User: The target is an RCK N-terminal domain-containing protein from Alphaproteobacteria.

Target sequence: MPRGTKRRPPSRSPARAILVSAGRDDTTILIILTARHMAPGVPITAVVRADDNELLARQAGADNVINPVRFTGLLLAGSAEGQHVAEYLSDLASVDGWVQLVERPVAAEEVGLPLAGIATGKGLRIYREGKAIGFWEPGAQALVAGDTIVEIAATARSEAASK

Starting minibinder: EEIFFYFEGDELIVIVDGETAYYTINNYPLEDEDYSFVIIIYEDDDGIYAELFAYDEDGELVFRGFAEQR

Here is the predicted structure of the unmutated complex.
């Protein structure tokens, strides 16, 4: 019994998340069903490859669903528009990239400023009362308390590497 | 609330609510795209760590281990 027992770091924490990536979407959905049954309250993030299977994965119990095939299609389409579009999208998806998308609440000092005037990055979108407001819309001319901002910003890595 | 993950070489990259964690996976059978992965994320007083399970196409467990944060 003592020998051959599995070893892992001591832990008093429950599982925080379950991540599922299988080679086939039908396998992924079965794993999600099992994981939801075994861990009813733990967030599940899963990868699917067919658009039609995204809904099924959510119905099976996944809280977040990633579809890398759709992202590949965006990269291919971006290449048709120009090589730098696809390069930028690939950079954005990379952990070692120069830019990241950041979702955050409006800071108190930002209330009343236009989205274009934020100092932390380039504002792309506001979410206000559940509605998306694009940077070109009149609602983006003044940030409101309670807004959520989506911005594109330099990563800490890009700031270190730009020397 | 937002969780992303992917593999880059022999590293597992996990992003939780915008914070990036890099994990090195010792003796991981890399570059076999036919594996199915289940990754369980834990958080305790010492930090965040991951348990990785890899299964082959027959459903056999071919790797189980903890990923150590870099």
């Amino acid at each position: 019994m003592p020998r051959g027992t599995k070893r892992r770091p001591p832990s008093r924490s429950p599982a925080r998340a379950i991540l599922v990536s299988a080679g086939r979407d039908d396998t992924t959905i079965l794993i999600i069903l099992t994981a939801r049954h075994m861990a009813p309250g733990v967030p599940i993030t899963a990868v699917v490859r067919a658009d039609d299977n995204e809904l099924l994965a959510r119905q099976a119990g996944a809280d977040n669903v990633i579809n890398p095939v759709r992202f590949t299609g965006l990269l291919l389409a971006g290449s048709a528009e120009g090589q730098h579009v696809a390069e930028y999208l690939s950079d954005l998806a990379s952990v070692d990239g120069w830019v990241q998308l950041v979702e955050r609440p409006v800071a108190a000092e930002e209330v009343g400023l236009p989205l274009a005037g934020i100092a932390t990055g380039k504002g792309l979108r506001i979410y206000r009362e559940g509605k998306a407001i694009g940077f070109w819309e009149p609602g983006a001319q003044a940030l409101v308390a309670g807004d959520t901002i989506v911005e594109i910003a330099a990563t800490a890595r890009s700031e270190a590497a730009s020397k | 609330e937002e969780i992303f993950f992917y593999f880059e070489g022999d590293e597992l990259i996990v992003i939780v609510d915008g914070e990036t964690a890099y994990y090195t996976i010792n003796n991981y059978p890399l570059e076999d795209e036919d594996y199915s992965f289940v990754i369980i994320i834990y958080e305790d007083d010492d930090g965040i760590y991951a348990e990785l399970f890899a299964y082959d196409e027959d459903g056999e467990l071919v790797f189980r281990g903890f990923a150590e944060q870099r």

Reply: Every structure and every verdict on binding here comes from computation rather than experiment.

User: What does the replacement D45N do to the binder?

Reply: It leaves the score essentially level. Removing the charge from this loop position gives no reliable docked arrangement, and the starting design has none either. The start remains the template, the best design so far and the one on which each mutant is built.

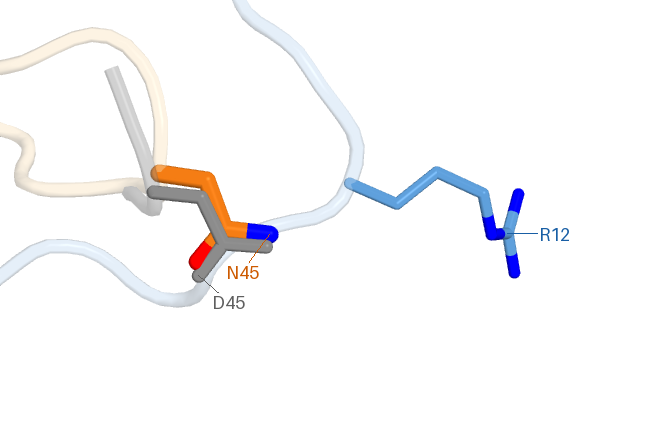
D45N near target R12, with the old side chain in gray, the new one in orange and target residues in blue. Dashes in these pictures mark polar contacts in a single prediction; some don't hold up in repeat predictions, and the text doesn't count them.

User: And D45K, which reverses that charge?

Reply: This mutant is predicted to bind about as well as the template. It too lacks a dependable pose, so charge at position 45 does not appear to be the obstacle.

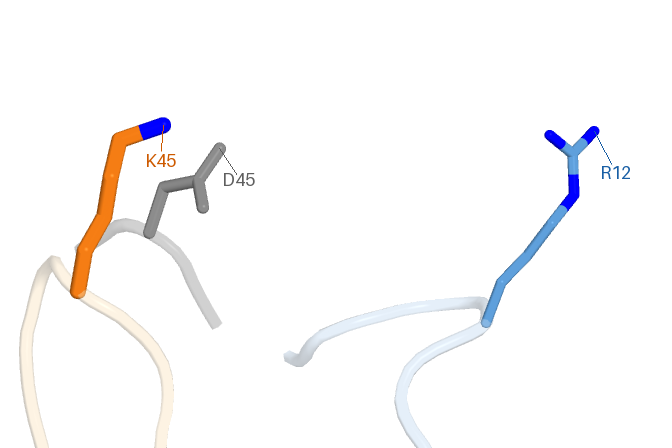
D45K beside target R12.

User: What about I48E, in the fifth strand?

Reply: It is predicted to bind better and becomes the template. The binder now takes up a definite pose, in which E48 lies against target R16 and forms a salt bridge with it. Isoleucine cannot pair with arginine's positive charge, so the new carboxylate plausibly helps fix the binder in place.

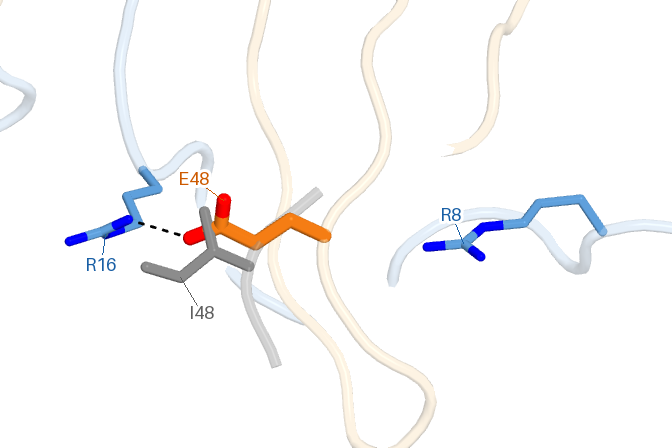
I48E with target R8 and R16.

User: How do V14I, Y35N and E43N fare together?

Reply: The mutant is far inferior by the score, and its placement becomes uncertain. In the template, V14 only grazes target L19, and Y35 brushes target S21, A22 and G23. E43, however, makes another salt bridge to target R16, which neutral asparagine cannot replace. That is a likely cost, though the three replacements cannot be separated.

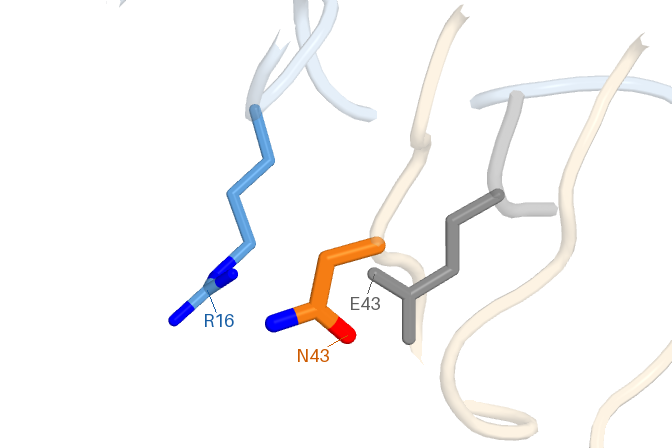
E43N beside target R16.

User: What happens with S36E?

Reply: Predicted binding is much worse, with no trustworthy pose. The small S36, in the fourth strand, sits against target A22. Glutamate is longer and charged, and probably cannot be accommodated so close to the target.

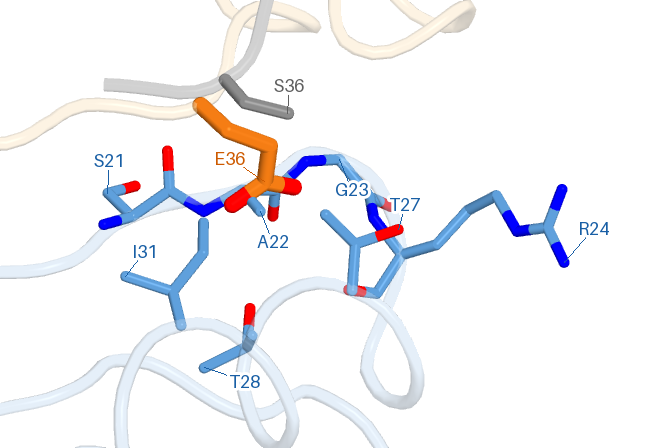
S36E laid onto the template's pose, among target S21, A22, G23, R24, T27, T28 and I31.

User: And its neighbor, with F37I?

Reply: That mutant is inferior by the score and no longer docks convincingly. F37 makes a main-chain hydrogen bond with target S21. Isoleucine could in principle make the same bond, so the contacts do not explain the drop.

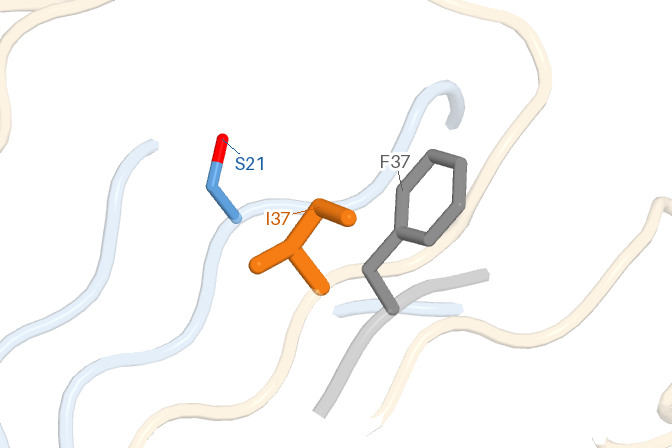
F37I beside target S21.

User: What comes of combining E2K, I41E and E43R?

Reply: The combination is predicted to bind far worse, and the pose dissolves. In the template, E2 hardly reaches target N64, but I41 bonds to the backbone of target R16 and A17 and rests on A17 and L19. Glutamate would bring a charge to that nonpolar patch, while R43 would face target R16 with a like charge in place of a salt bridge. Either could be responsible.

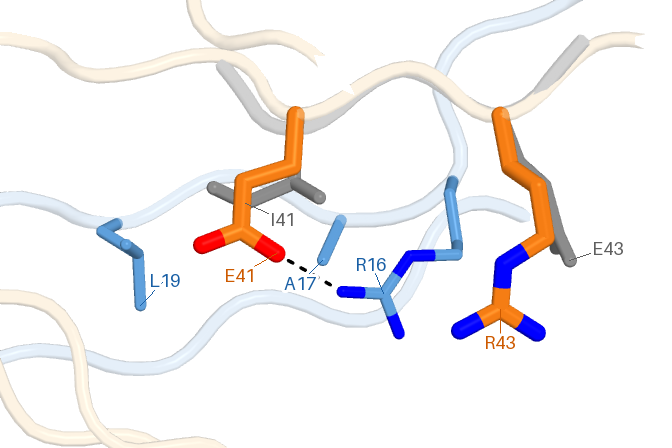
I41E and E43R with target R16, A17 and L19.

User: What does F5V do in the first strand?

Reply: It is predicted to bind worse. The F5 ring spreads over target L19, V20, S21, T45, V47 and I66, whereas valine keeps no lasting contact. The binder shifts: I3 leaves target T45, F4 leaves I66 and I41 stops packing on L19. New contacts, from binder P29, Y42 and F66 to target V47, S13 and P10 respectively, evidently do not compensate.

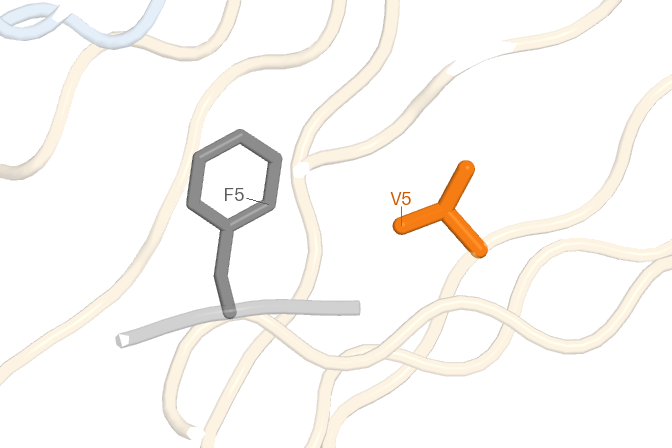
F5V, with the old binder laid onto the new pose and no target residue close enough to draw.

User: And F5I at the same position?

Reply: By the score it is greatly inferior, and no clear pose survives. Isoleucine, like valine, is hydrophobic, so being nonpolar seems insufficient here. The patch probably needs the reach and flat face of the ring.

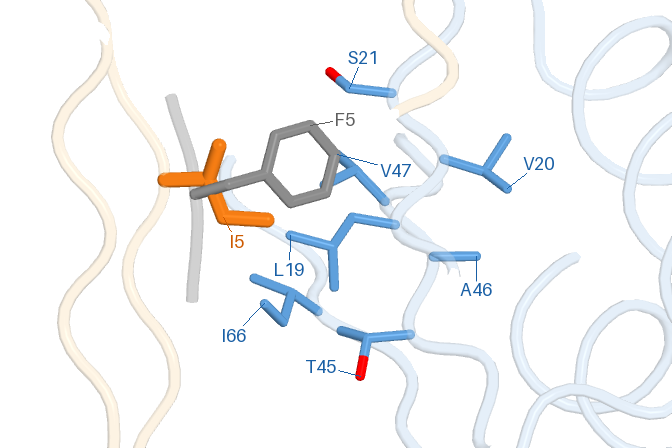
F5I with target L19, V20, S21, T45, A46, V47 and I66.

User: How about T20I, T24S and E48I?

Reply: This mutant is predicted to bind worse. Third-strand positions 20 and 24 have no persistent target contact before or after, while I48 gives up the salt bridge and merely skims target R16. The pose moves, and binder I3, F4 and F5 lose their packing on target T45, I66 and L19. In exchange, Y28 meets target A93, I41 packs on target R16, and E31 pairs with target R49. The result fits the earlier benefit of E48, without isolating it.

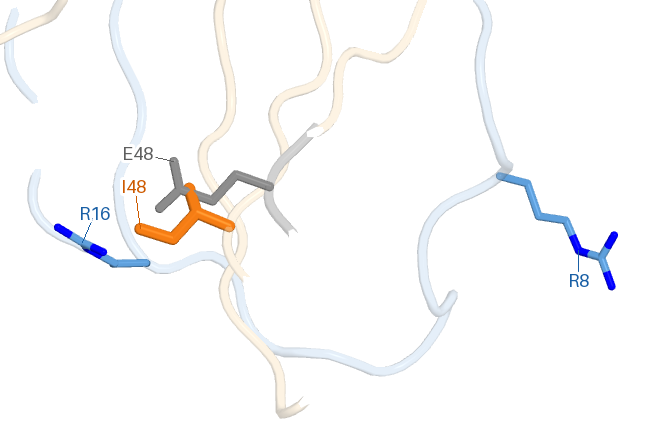
E48I with target R8 and R16.

User: What about F7K, T20R and G47Q?

Reply: They make the binder far inferior by the score, with no settled pose. None of the three original residues holds a steady target contact, so the interface offers no explanation. An effect on the binder's own fold is possible.

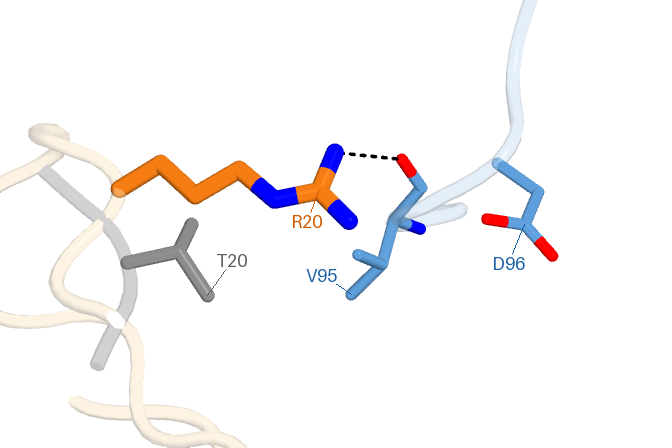
T20R with target V95 and D96.

User: And I39H, Y42R and Y49F?

Reply: Predicted binding is about unchanged, so the template stays. H39 keeps both the main-chain hydrogen bond and the packing that I39 has with target L19. Where Y42 rests on target A15, R42 hydrogen-bonds to the backbone of target P10 and S13 and lies along those residues and P14. Position 49 goes from brushing target R8, P9 and P10 to packing on S13, and binder E51 and F66 reach target P10. Added contacts need not mean a better design.

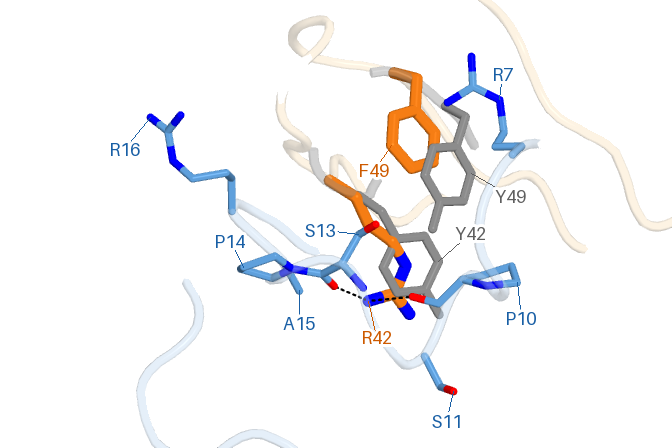
Y42R and Y49F with target R7, P10, S11, S13, P14, A15 and R16.

User: What does E68Q do in the sixth strand?

Reply: It is predicted to bind worse, and the docking becomes unreliable. E68 has no stable target contact, so no lost interaction accounts for this. Its negative charge might help at a distance, since the target's N-terminal stretch is rich in arginine.

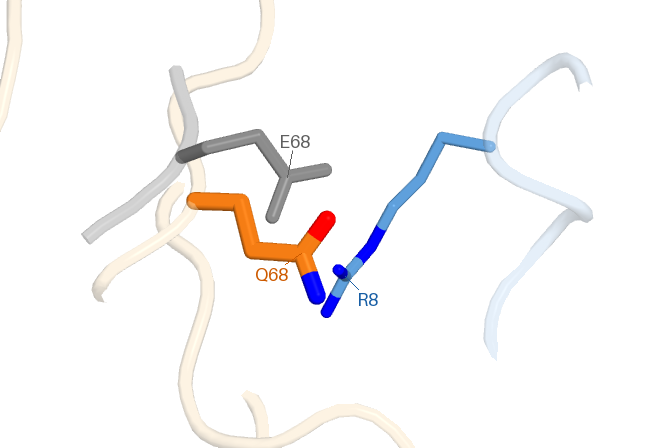
E68Q laid onto the template's pose, near target R8.

User: How does L12F fare in the second strand?

Reply: The score puts it below the template. L12 only just reaches target L19, and phenylalanine packs against it properly. But the pose shifts, taking binder F5 off target V47 and I66, and I3 off target T45. The extra bulk seems to gain one contact at the expense of the first strand's fit.

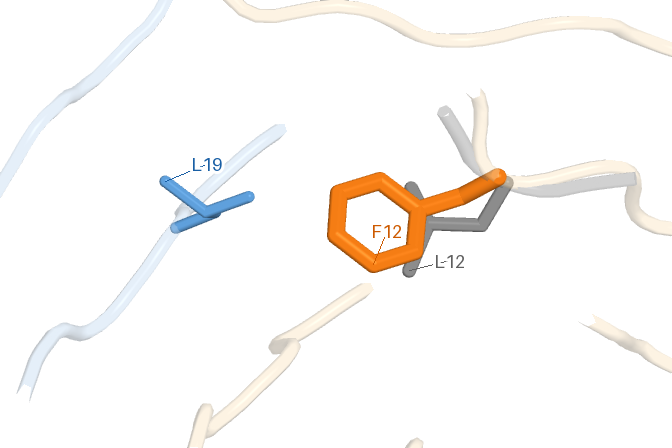
L12F beside target L19.

User: And E43W?

Reply: It is predicted to bind much worse and has no well-defined pose. Tryptophan can stack against arginine, but cannot reproduce the salt bridge from E43 to target R16. This single replacement supports the inference from the E43N and E43R combinations that the position needs its acid.

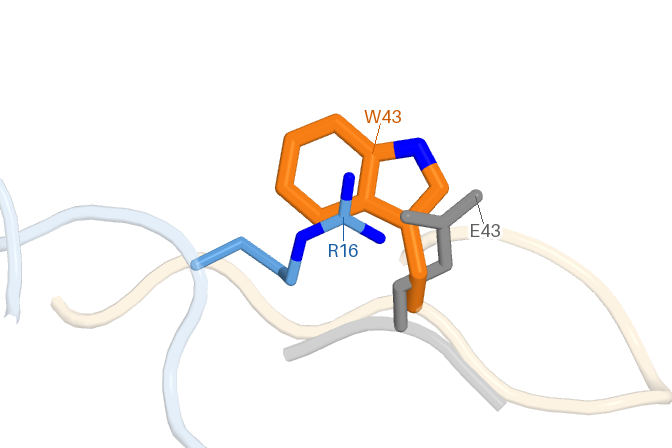
E43W beside target R16.

User: What happens with I3N, F5H and T20R?

Reply: The mutant is inferior by the score, and its position on the target is unresolved. T20 has no regular target contact, but I3 rests on target P43 and T45, and F5 covers the patch around target L19, V47 and I66. Asparagine and histidine are more polar and probably suit those surfaces less, though their individual shares are unknown.

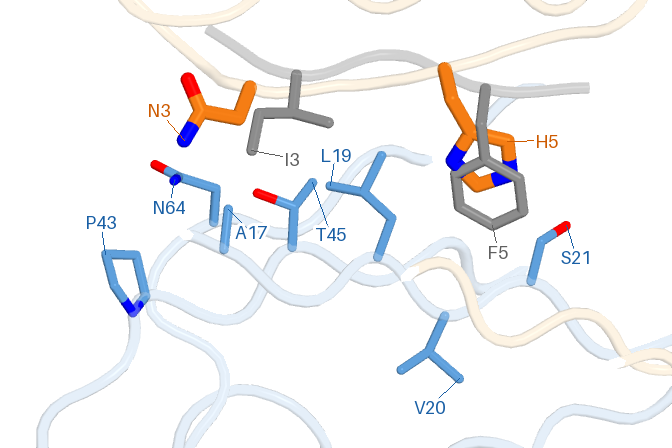
F5H and I3N with target A17, L19, V20, S21, P43, T45 and N64.

User: What about F4D, F37L and Q69K?

Reply: Together they are predicted to bind worse, again without a credible pose. In the template, F4 lies on target I66, F37 bonds to the backbone of target S21, and Q69 makes no sustained contact. Putting charged aspartate against an isoleucine is the most obvious mismatch, but it is not tested alone.

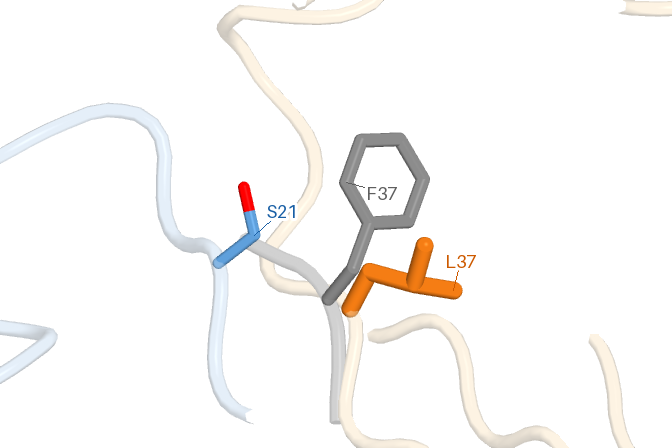
F37L beside target S21.

User: What does S36A do?

Reply: It is far superior by the score and becomes the template. Alanine packs on target A22 as serine does, and binder L12 now settles against target L19. Given the result with glutamate, this tight spot appears to prefer a small nonpolar side chain, perhaps because it avoids burying a polar group.

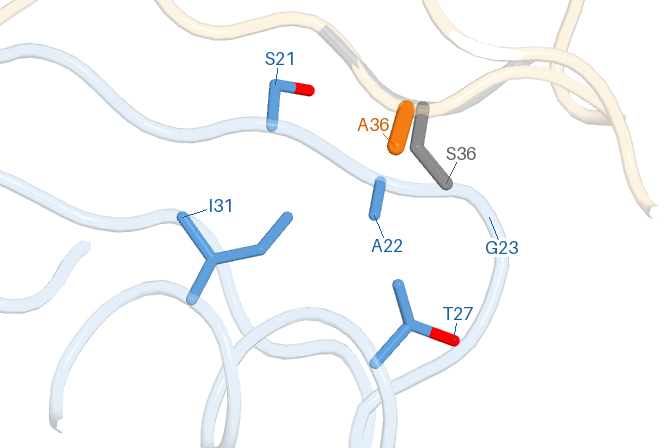
S36A with target S21, A22, G23, T27 and I31.

User: And Y28F, F37L and D46E?

Reply: This mutant is predicted to bind better, and all three replacements enter the template. In the binder's loops, position 28 still has no steady target contact, while the longer E46 forms a salt bridge with target R7, which D46 scarcely reaches. L37 preserves the main-chain bond to target S21, so leucine is tolerated in this setting. Binder E33 also gains a salt bridge to target R49, while I3 stops packing on target T45. The new charge pairs may explain the gain, but no single replacement can be credited.

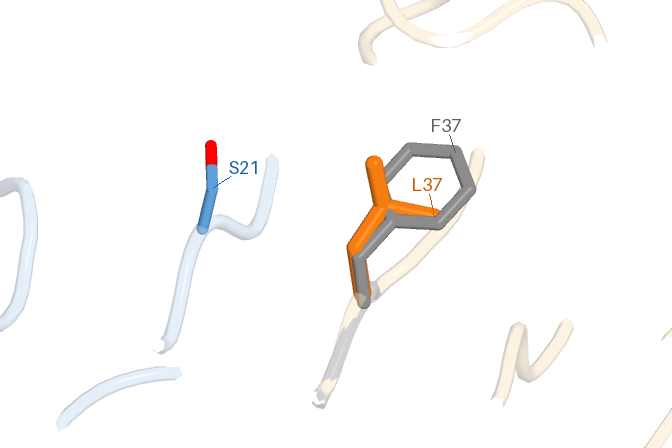
F37L next to target S21.

User: Which design is best overall?

Reply: It is that last mutant, which carries Y28F, S36A, F37L, D46E and I48E. It has a confidently modelled interface and is predicted to bind far better than the start.

Final sequence: EEIFFYFEGDELIVIVDGETAYYTINNFPLEDEDYALVIIIYEDDEGEYAELFAYDEDGELVFRGFAEQR

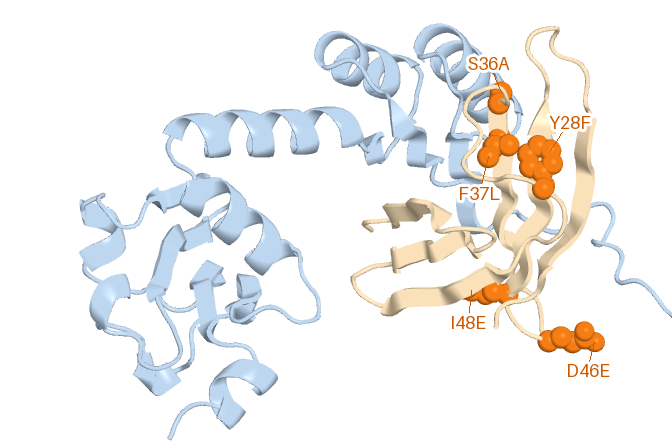
The final complex, with the target in pale blue, the binder in pale orange and side chains that differ from the start as orange spheres.

User: What does this target want from a binder?

Reply: The predictions favor pairing a binder strand with a target strand: binder L37, I39 and I41 make main-chain hydrogen bonds to target S21, L19, A17 and R16. Around that pairing they favor nonpolar side chains, with alanine at 36 against target A22, phenylalanine at 5 over target L19, V47 and I66, and I3, F4, L12 and I41 completing the packing.

They also favor acids facing the target's arginines. Binder E1 and E43 pair with R16, E46 with R7 and E33 with R49. Glutamate at 48 improves the prediction when introduced, although it is not among the final design's main contacts.

The models argue against a long charged residue at 36, a smaller aliphatic one at 5, extra bulk at 12, isoleucine at 37, and losing the acid at 43 or 68.